The Clostridium transglycosylase considered here posed a problem of mixed chemistry. The site spanned strands, loops and a helical stretch, with aliphatic and aromatic side chains lying alongside acidic ones. Covering nonpolar surface is generally favorable while stripping water from a charge is costly, and a nanobody had to negotiate both.

Target sequence: MNTYQKVICDKCQHEFNLGEKNVKKHWINKDKQIEETYFICPKCKHKYVISITDADVRNIIKSCKGIESEIRKLSDSVTNLLKNRDAILSVAKKKSLELEKQWIQ

Starting nanobody: EVQLVESGGGLVQPGRSLTLSCAASGFLSDIKIMGWYRQAPGKQRELVAAISDDGTKYADSVKGRFTISRDNAKNSIYLQMNSLRPEDTALYYCAASITRRYIFMYWGQGTQVTVSS

All structures and binding effects described here were computed rather than measured, so however reasonable they look, they remain predictions. Numbering runs sequentially along each chain and follows no antibody scheme.

At the start, the binder's CDR3 lay across the target's strands and nearby loops, while CDR1 reached the helix through Phe27 and hydrogen-bonded to the backbone of target Ile50 through Lys32. Each mutant was made from the working design, meaning the best binder so far, and compared with it.

Ile103Val, in CDR3, left predicted affinity essentially unchanged. Shorter by one carbon, valine kept target Phe39 and Tyr48 but exchanged Val7 and Ile8 for Asp10. Binder Arg45 picked up target Ile8, which may have compensated. The edit was not kept.

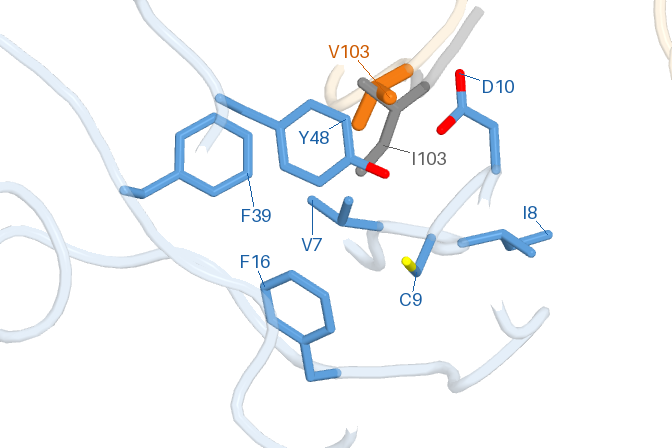
Ile103Val, with the old side chain gray, the new one orange, and target residues including Val7, Ile8, Phe39 and Tyr48 blue. Throughout, dashed lines are the polar contacts of just the one model drawn; the text goes by what most predictions agree on, which may be fewer bonds.

Ile98Val, also in CDR3, was predicted to bind about as well as the start. Valine still met target Ile50 but no longer Tyr4, and the hydrogen bonds from binder Arg101 and Met105 disappeared. Those contacts apparently counted for little on balance. Ile98 stayed.

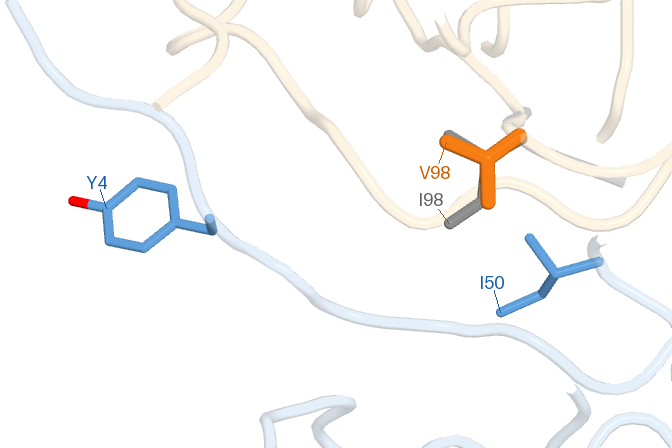
Ile98Val beside target Tyr4 and Ile50.

Tyr106Lys, at the end of CDR3, made no appreciable difference to predicted binding. Lysine rested against target Tyr4 as tyrosine had, suggesting that this contact needed no aromatic ring. The start remained the working design.

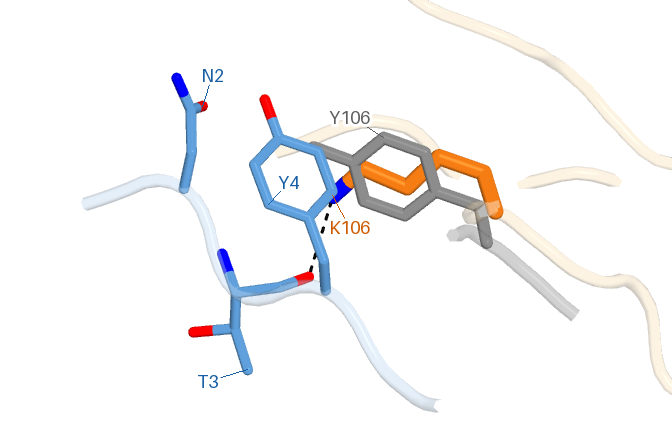
Tyr106Lys with target Asn2, Thr3 and Tyr4.

Asp30Phe in CDR1 and Arg101Gly in CDR3 were together predicted to strengthen binding. Asp30 had lacked a steady partner, whereas phenylalanine reached Ile61 on the target helix. Glycine gave up arginine's salt bridge to target Asp10, its hydrogen bond to His46 and most of its contact with Tyr48. However, binder Tyr102 now lay against Asp10 and made a backbone hydrogen bond to it, and Ile103 gained target Phe16. New nonpolar burial or a more flexible loop could have been responsible, but neither edit was tested alone. Both were carried forward.

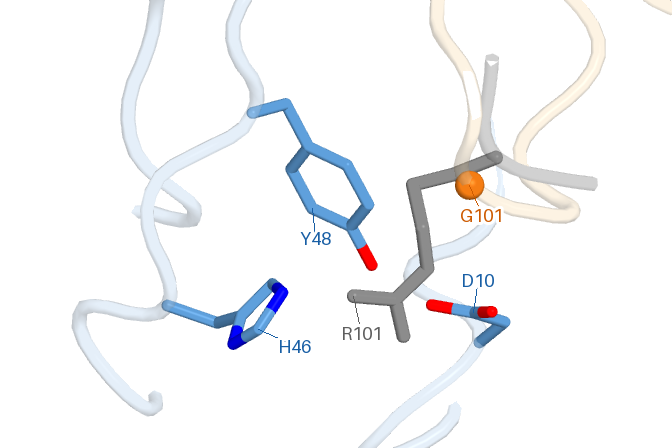
Arg101Gly with target Asp10, His46 and Tyr48.

Ile103Val, repeated on this new background, was predicted to weaken binding. Valine held on to target Val7, Phe39 and Tyr48 but lost Ile8 and the newly acquired Phe16. The extra carbon seemed to matter more once isoleucine reached further into this hydrophobic cluster, so a neutral result did not transfer between backgrounds. Isoleucine was retained.

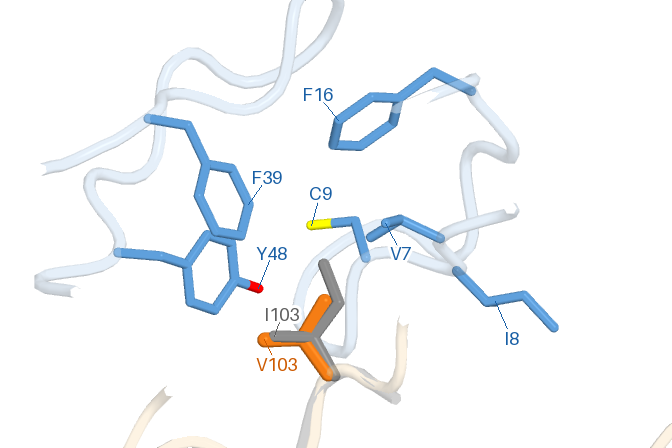
Ile103Val among target Val7, Ile8, Phe16, Phe39 and Tyr48.

With Tyr106Thr, predicted affinity increased. By then the tyrosine only grazed target Met1 and Gln5, and threonine had no consistent target contact, although binder Thr99 gained target Tyr48. The benefit was probably indirect, perhaps because a β-branched residue favored an extended backbone at the base of CDR3. Thr106 joined the working design.

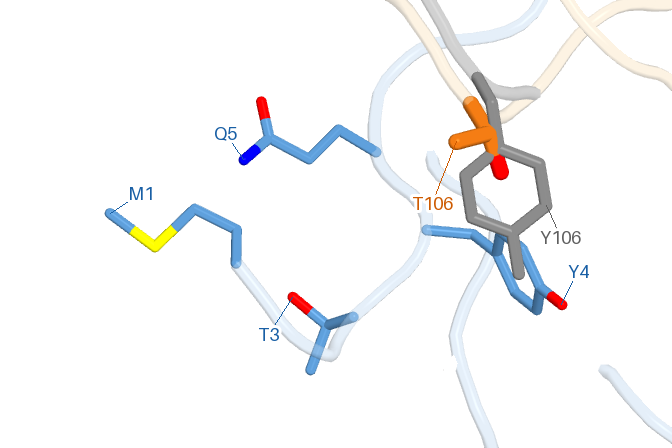
Tyr106Thr near target Met1, Thr3, Tyr4 and Gln5.

Arg100Met, in CDR3, was predicted to destabilize the complex severely. Arginine had only brushed target Val49, yet the mutant could not be placed reliably on the target. The contacts did not explain so large an effect, and the edit was dropped.

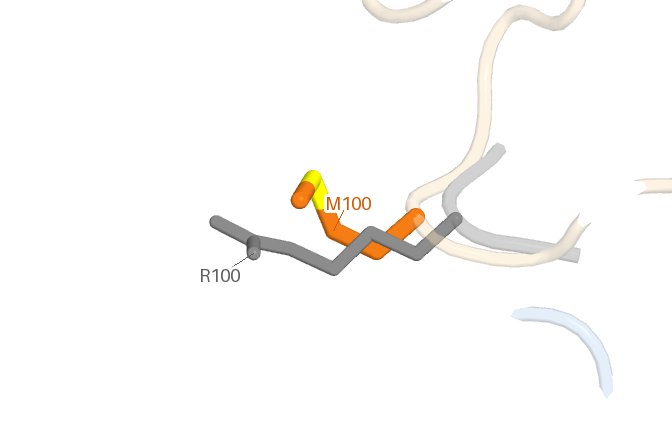
Arg100Met, with no target residue near enough to be drawn.

The mutant combining Phe27Arg in CDR1 with Met105Tyr in CDR3 was predicted to bind far worse. Phe27 had been lying on target Ile61 and Cys64, and Met105 on target Leu18 and Phe39. No dependable binding mode emerged afterward. A charge on one nonpolar patch or a rigid ring on the other might have been at fault, and neither edit was kept.

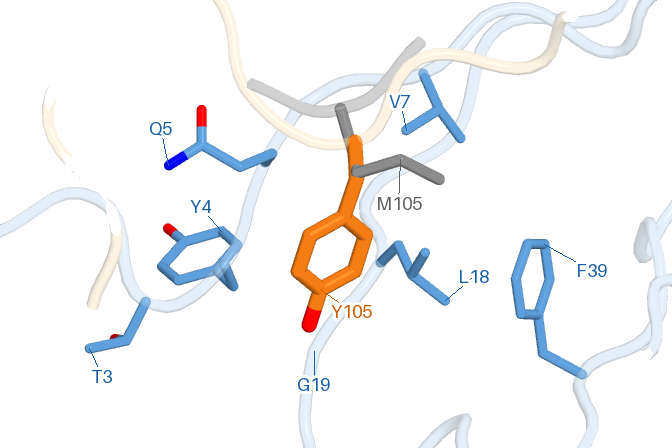
Met105Tyr with target residues including Tyr4, Val7, Leu18 and Phe39.

Ser29Phe, in CDR1, was predicted to stabilize the complex. Serine had made no lasting contact, while the ring covered Val57 and Ile61 on the target helix. Neighboring Phe30 shifted from target Ile61 to Ile50, and Ile103 added target Cys9, although Thr99 and Met105 let go of target Ile50 and Leu18, respectively. Burying the helix's aliphatic surface plausibly outweighed those losses. The edit was carried forward.

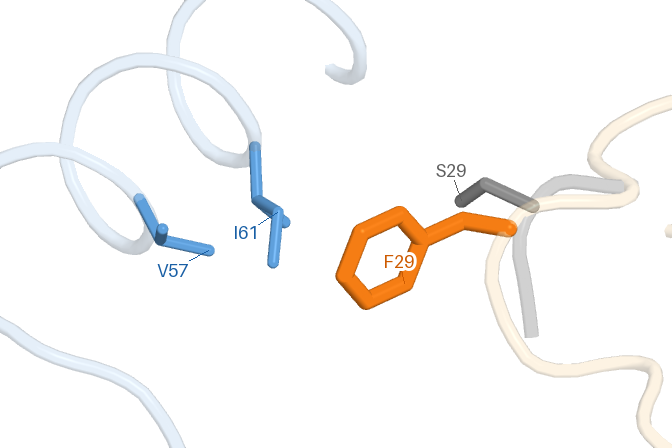
Ser29Phe with target Val57 and Ile61.

Predicted affinity decreased sharply with Ile103Met. Methionine touched all of isoleucine's target partners and Asp10 as well, so lost contacts could not account for the result. A flexible, unbranched chain may have fitted the cluster less snugly despite reaching more of the target. Isoleucine stayed.

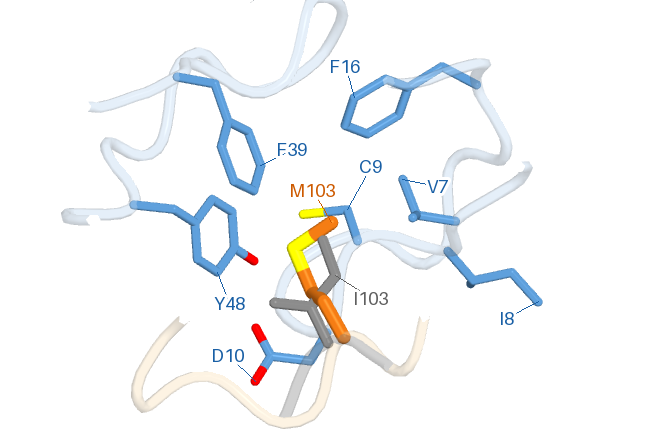
Ile103Met amid target residues including Cys9, Asp10, Phe16, Phe39 and Tyr48.

Thr99Phe, in CDR3, was predicted to weaken binding greatly. Threonine had nestled against Phe39, Tyr48 and Val49 on the target's strands, and the mutant gave no trustworthy model of the complex. The ring was probably too large for that space, however suitable its aromatic neighbors looked. It was rejected.

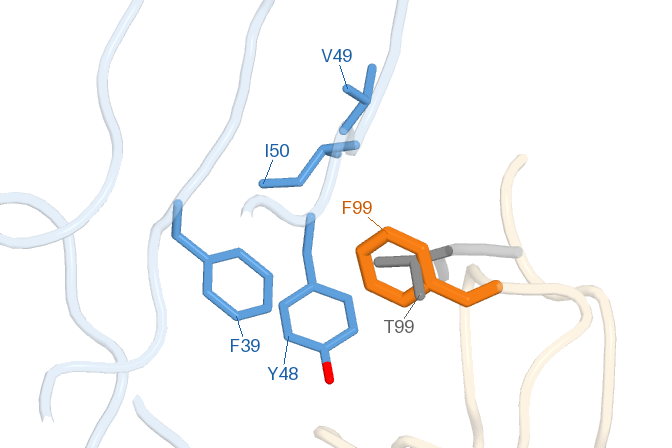
Thr99Phe with target Phe39, Tyr48, Val49 and Ile50.

Pairing Phe27Leu with Ile103Val gave a mutant predicted to bind much more weakly. Leucine kept phenylalanine's contact with target Glu68, added a backbone hydrogen bond to it and reached Lys65. Valine gained target Asp10 but lost Val7, Ile8, Cys9 and Phe16. That retreat from the cluster was a likely contributor, though leucine's share could not be separated. Both edits were discarded.

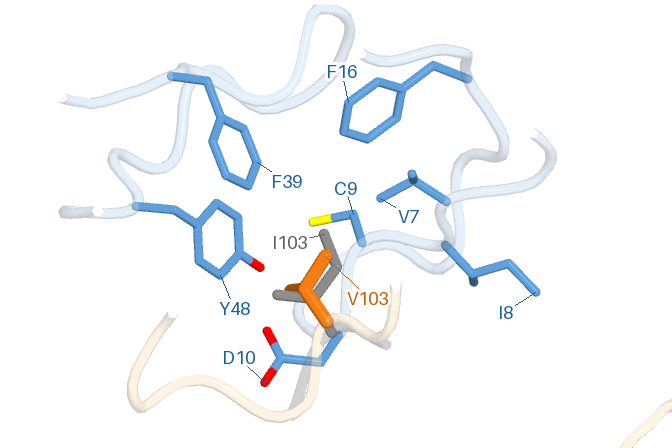
Ile103Val with target Val7, Ile8, Cys9, Asp10, Phe16, Phe39 and Tyr48.

Tyr102Arg, in CDR3, was predicted to bind worse. The backbone hydrogen bond to target Asp10 survived, but tyrosine's packing against that residue was lost, and no salt bridge replaced it despite the opposite charges. Binder Ile103 and Met105 also slipped off target Cys9 and Tyr4, respectively. The ring may have helped seat the loop, and it was retained.

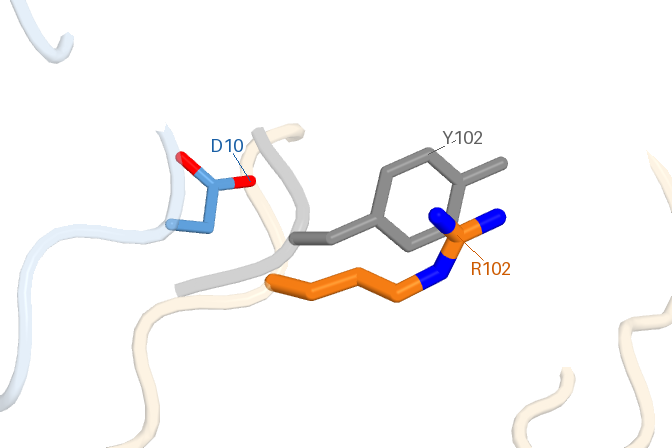
Tyr102Arg beside target Asp10.

Phe27Val and Phe30His, both in CDR1, together decreased predicted affinity. Valine still touched target Glu68, but the more polar histidine did not maintain Phe30's contacts with target Ile50 and Ser51. Uncovering that strand was a reasonable explanation, although the valine could also have contributed. The working design was unchanged.

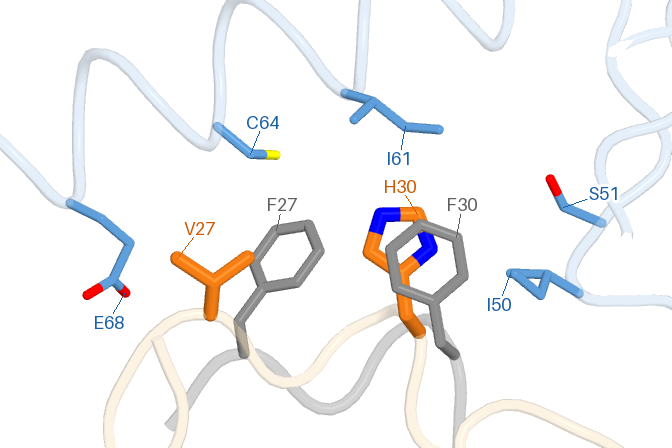
Phe27Val and Phe30His with target Ile50, Ser51, Ile61, Cys64 and Glu68.

Phe29Lys was predicted to destabilize the complex. Lysine left target Val57 and Ile61 without finding another partner, and binder Phe30 lost target Ile50. Like the earlier serine, a polar side chain appeared poorly matched to this greasy face of the helix. Phe29 was kept.

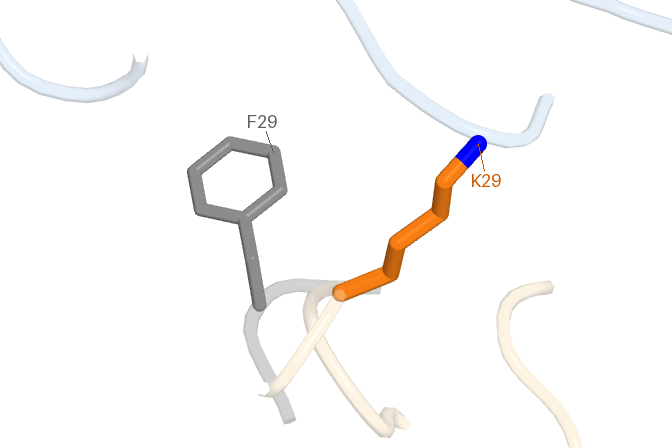
Phe29Lys, with the old binder laid onto the new pose and no target residue close enough to be drawn.

For Thr99Asn, predicted affinity decreased steeply. Asparagine stayed against target Tyr48 and hydrogen-bonded to the backbone of Val49, but gave up packing against Phe39 and Val49. The new bond seemingly could not replace the fit of threonine's compact, methyl-bearing side chain, and the edit was set aside.

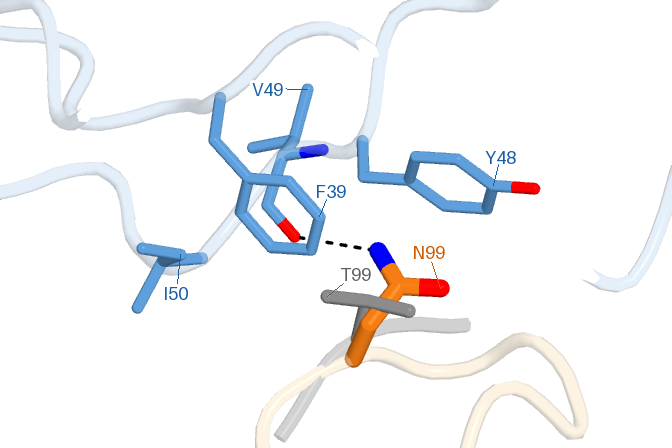
Thr99Asn near target Phe39, Tyr48, Val49 and Ile50.

Thr99Trp was predicted to bind far more weakly. With an indole replacing the threonine that had met target Phe39, Tyr48 and Val49, no convincing arrangement of the complex was found. This again suggested limited room, and Thr99 remained.

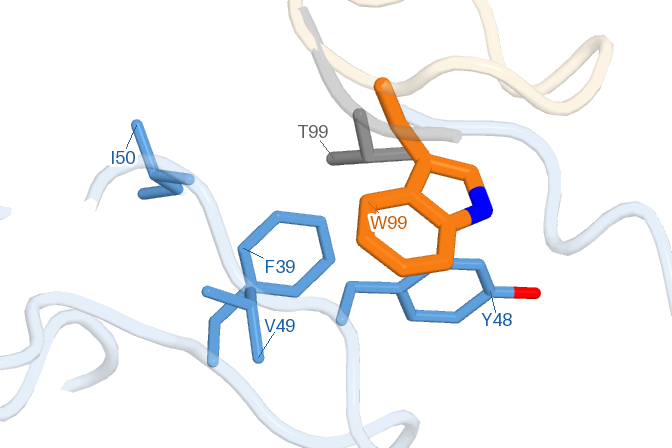
Thr99Trp alongside target Phe39, Tyr48, Val49 and Ile50.

Phe27Trp with Tyr102Val was predicted to weaken binding drastically. The original rings had contacted target Glu68 and Asp10, respectively, but the mutant's placement was too uncertain to interpret. Extra bulk in CDR1, loss of the CDR3 ring, or both could have been the cause. Neither edit was adopted.

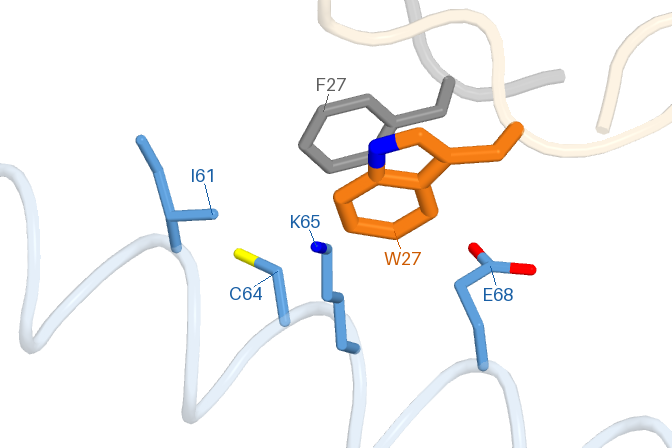
Phe27Trp with target Ile61, Cys64, Lys65 and Glu68.

The best design overall carried Ser29Phe, Asp30Phe, Arg101Gly and Tyr106Thr. It was predicted to bind much more tightly than the start, with moderate confidence in the modelled interface.

Final nanobody: EVQLVESGGGLVQPGRSLTLSCAASGFLFFIKIMGWYRQAPGKQRELVAAISDDGTKYADSVKGRFTISRDNAKNSIYLQMNSLRPEDTALYYCAASITRGYIFMTWGQGTQVTVSS

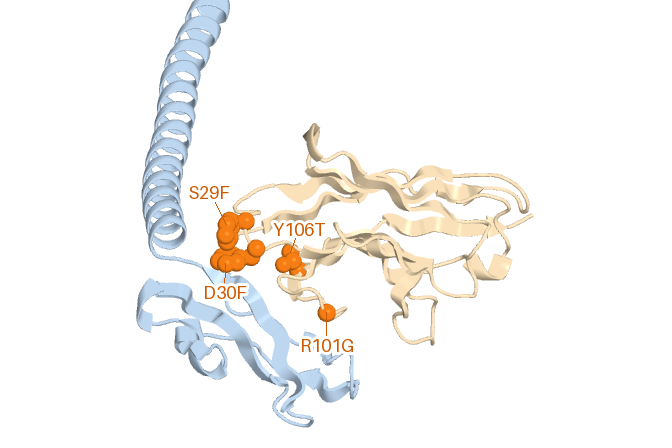
The whole final complex, with the target pale blue, the binder pale orange and the side chains that differ from the start as orange spheres.

Taken together, the predictions favored well-fitted nonpolar contact in two regions. In CDR1, that meant Phe29 on target Val57 and Ile61 and Phe30 on target Ile50 and Ser51, with Lys32 bonded to the Ile50 backbone. Phe27 lay against target Glu68, though it was never varied alone. In CDR3, they favored branched Ile103 in the cluster around target Phe16, Phe39 and Tyr48, small Thr99 beside it, and aromatic Tyr102 against target Asp10. A salt bridge to Asp10 was dispensable in the design carrying Phe30, and binder position 106 did better with a threonine that made no steady contact.

The predictions argued against larger residues at binder position 99, valine or methionine at 103 once the loop was seated, polar residues at 29, and replacing Tyr102 with arginine or Arg100 with methionine. Extra contacts or an added hydrogen bond did not by themselves bring better predicted binding.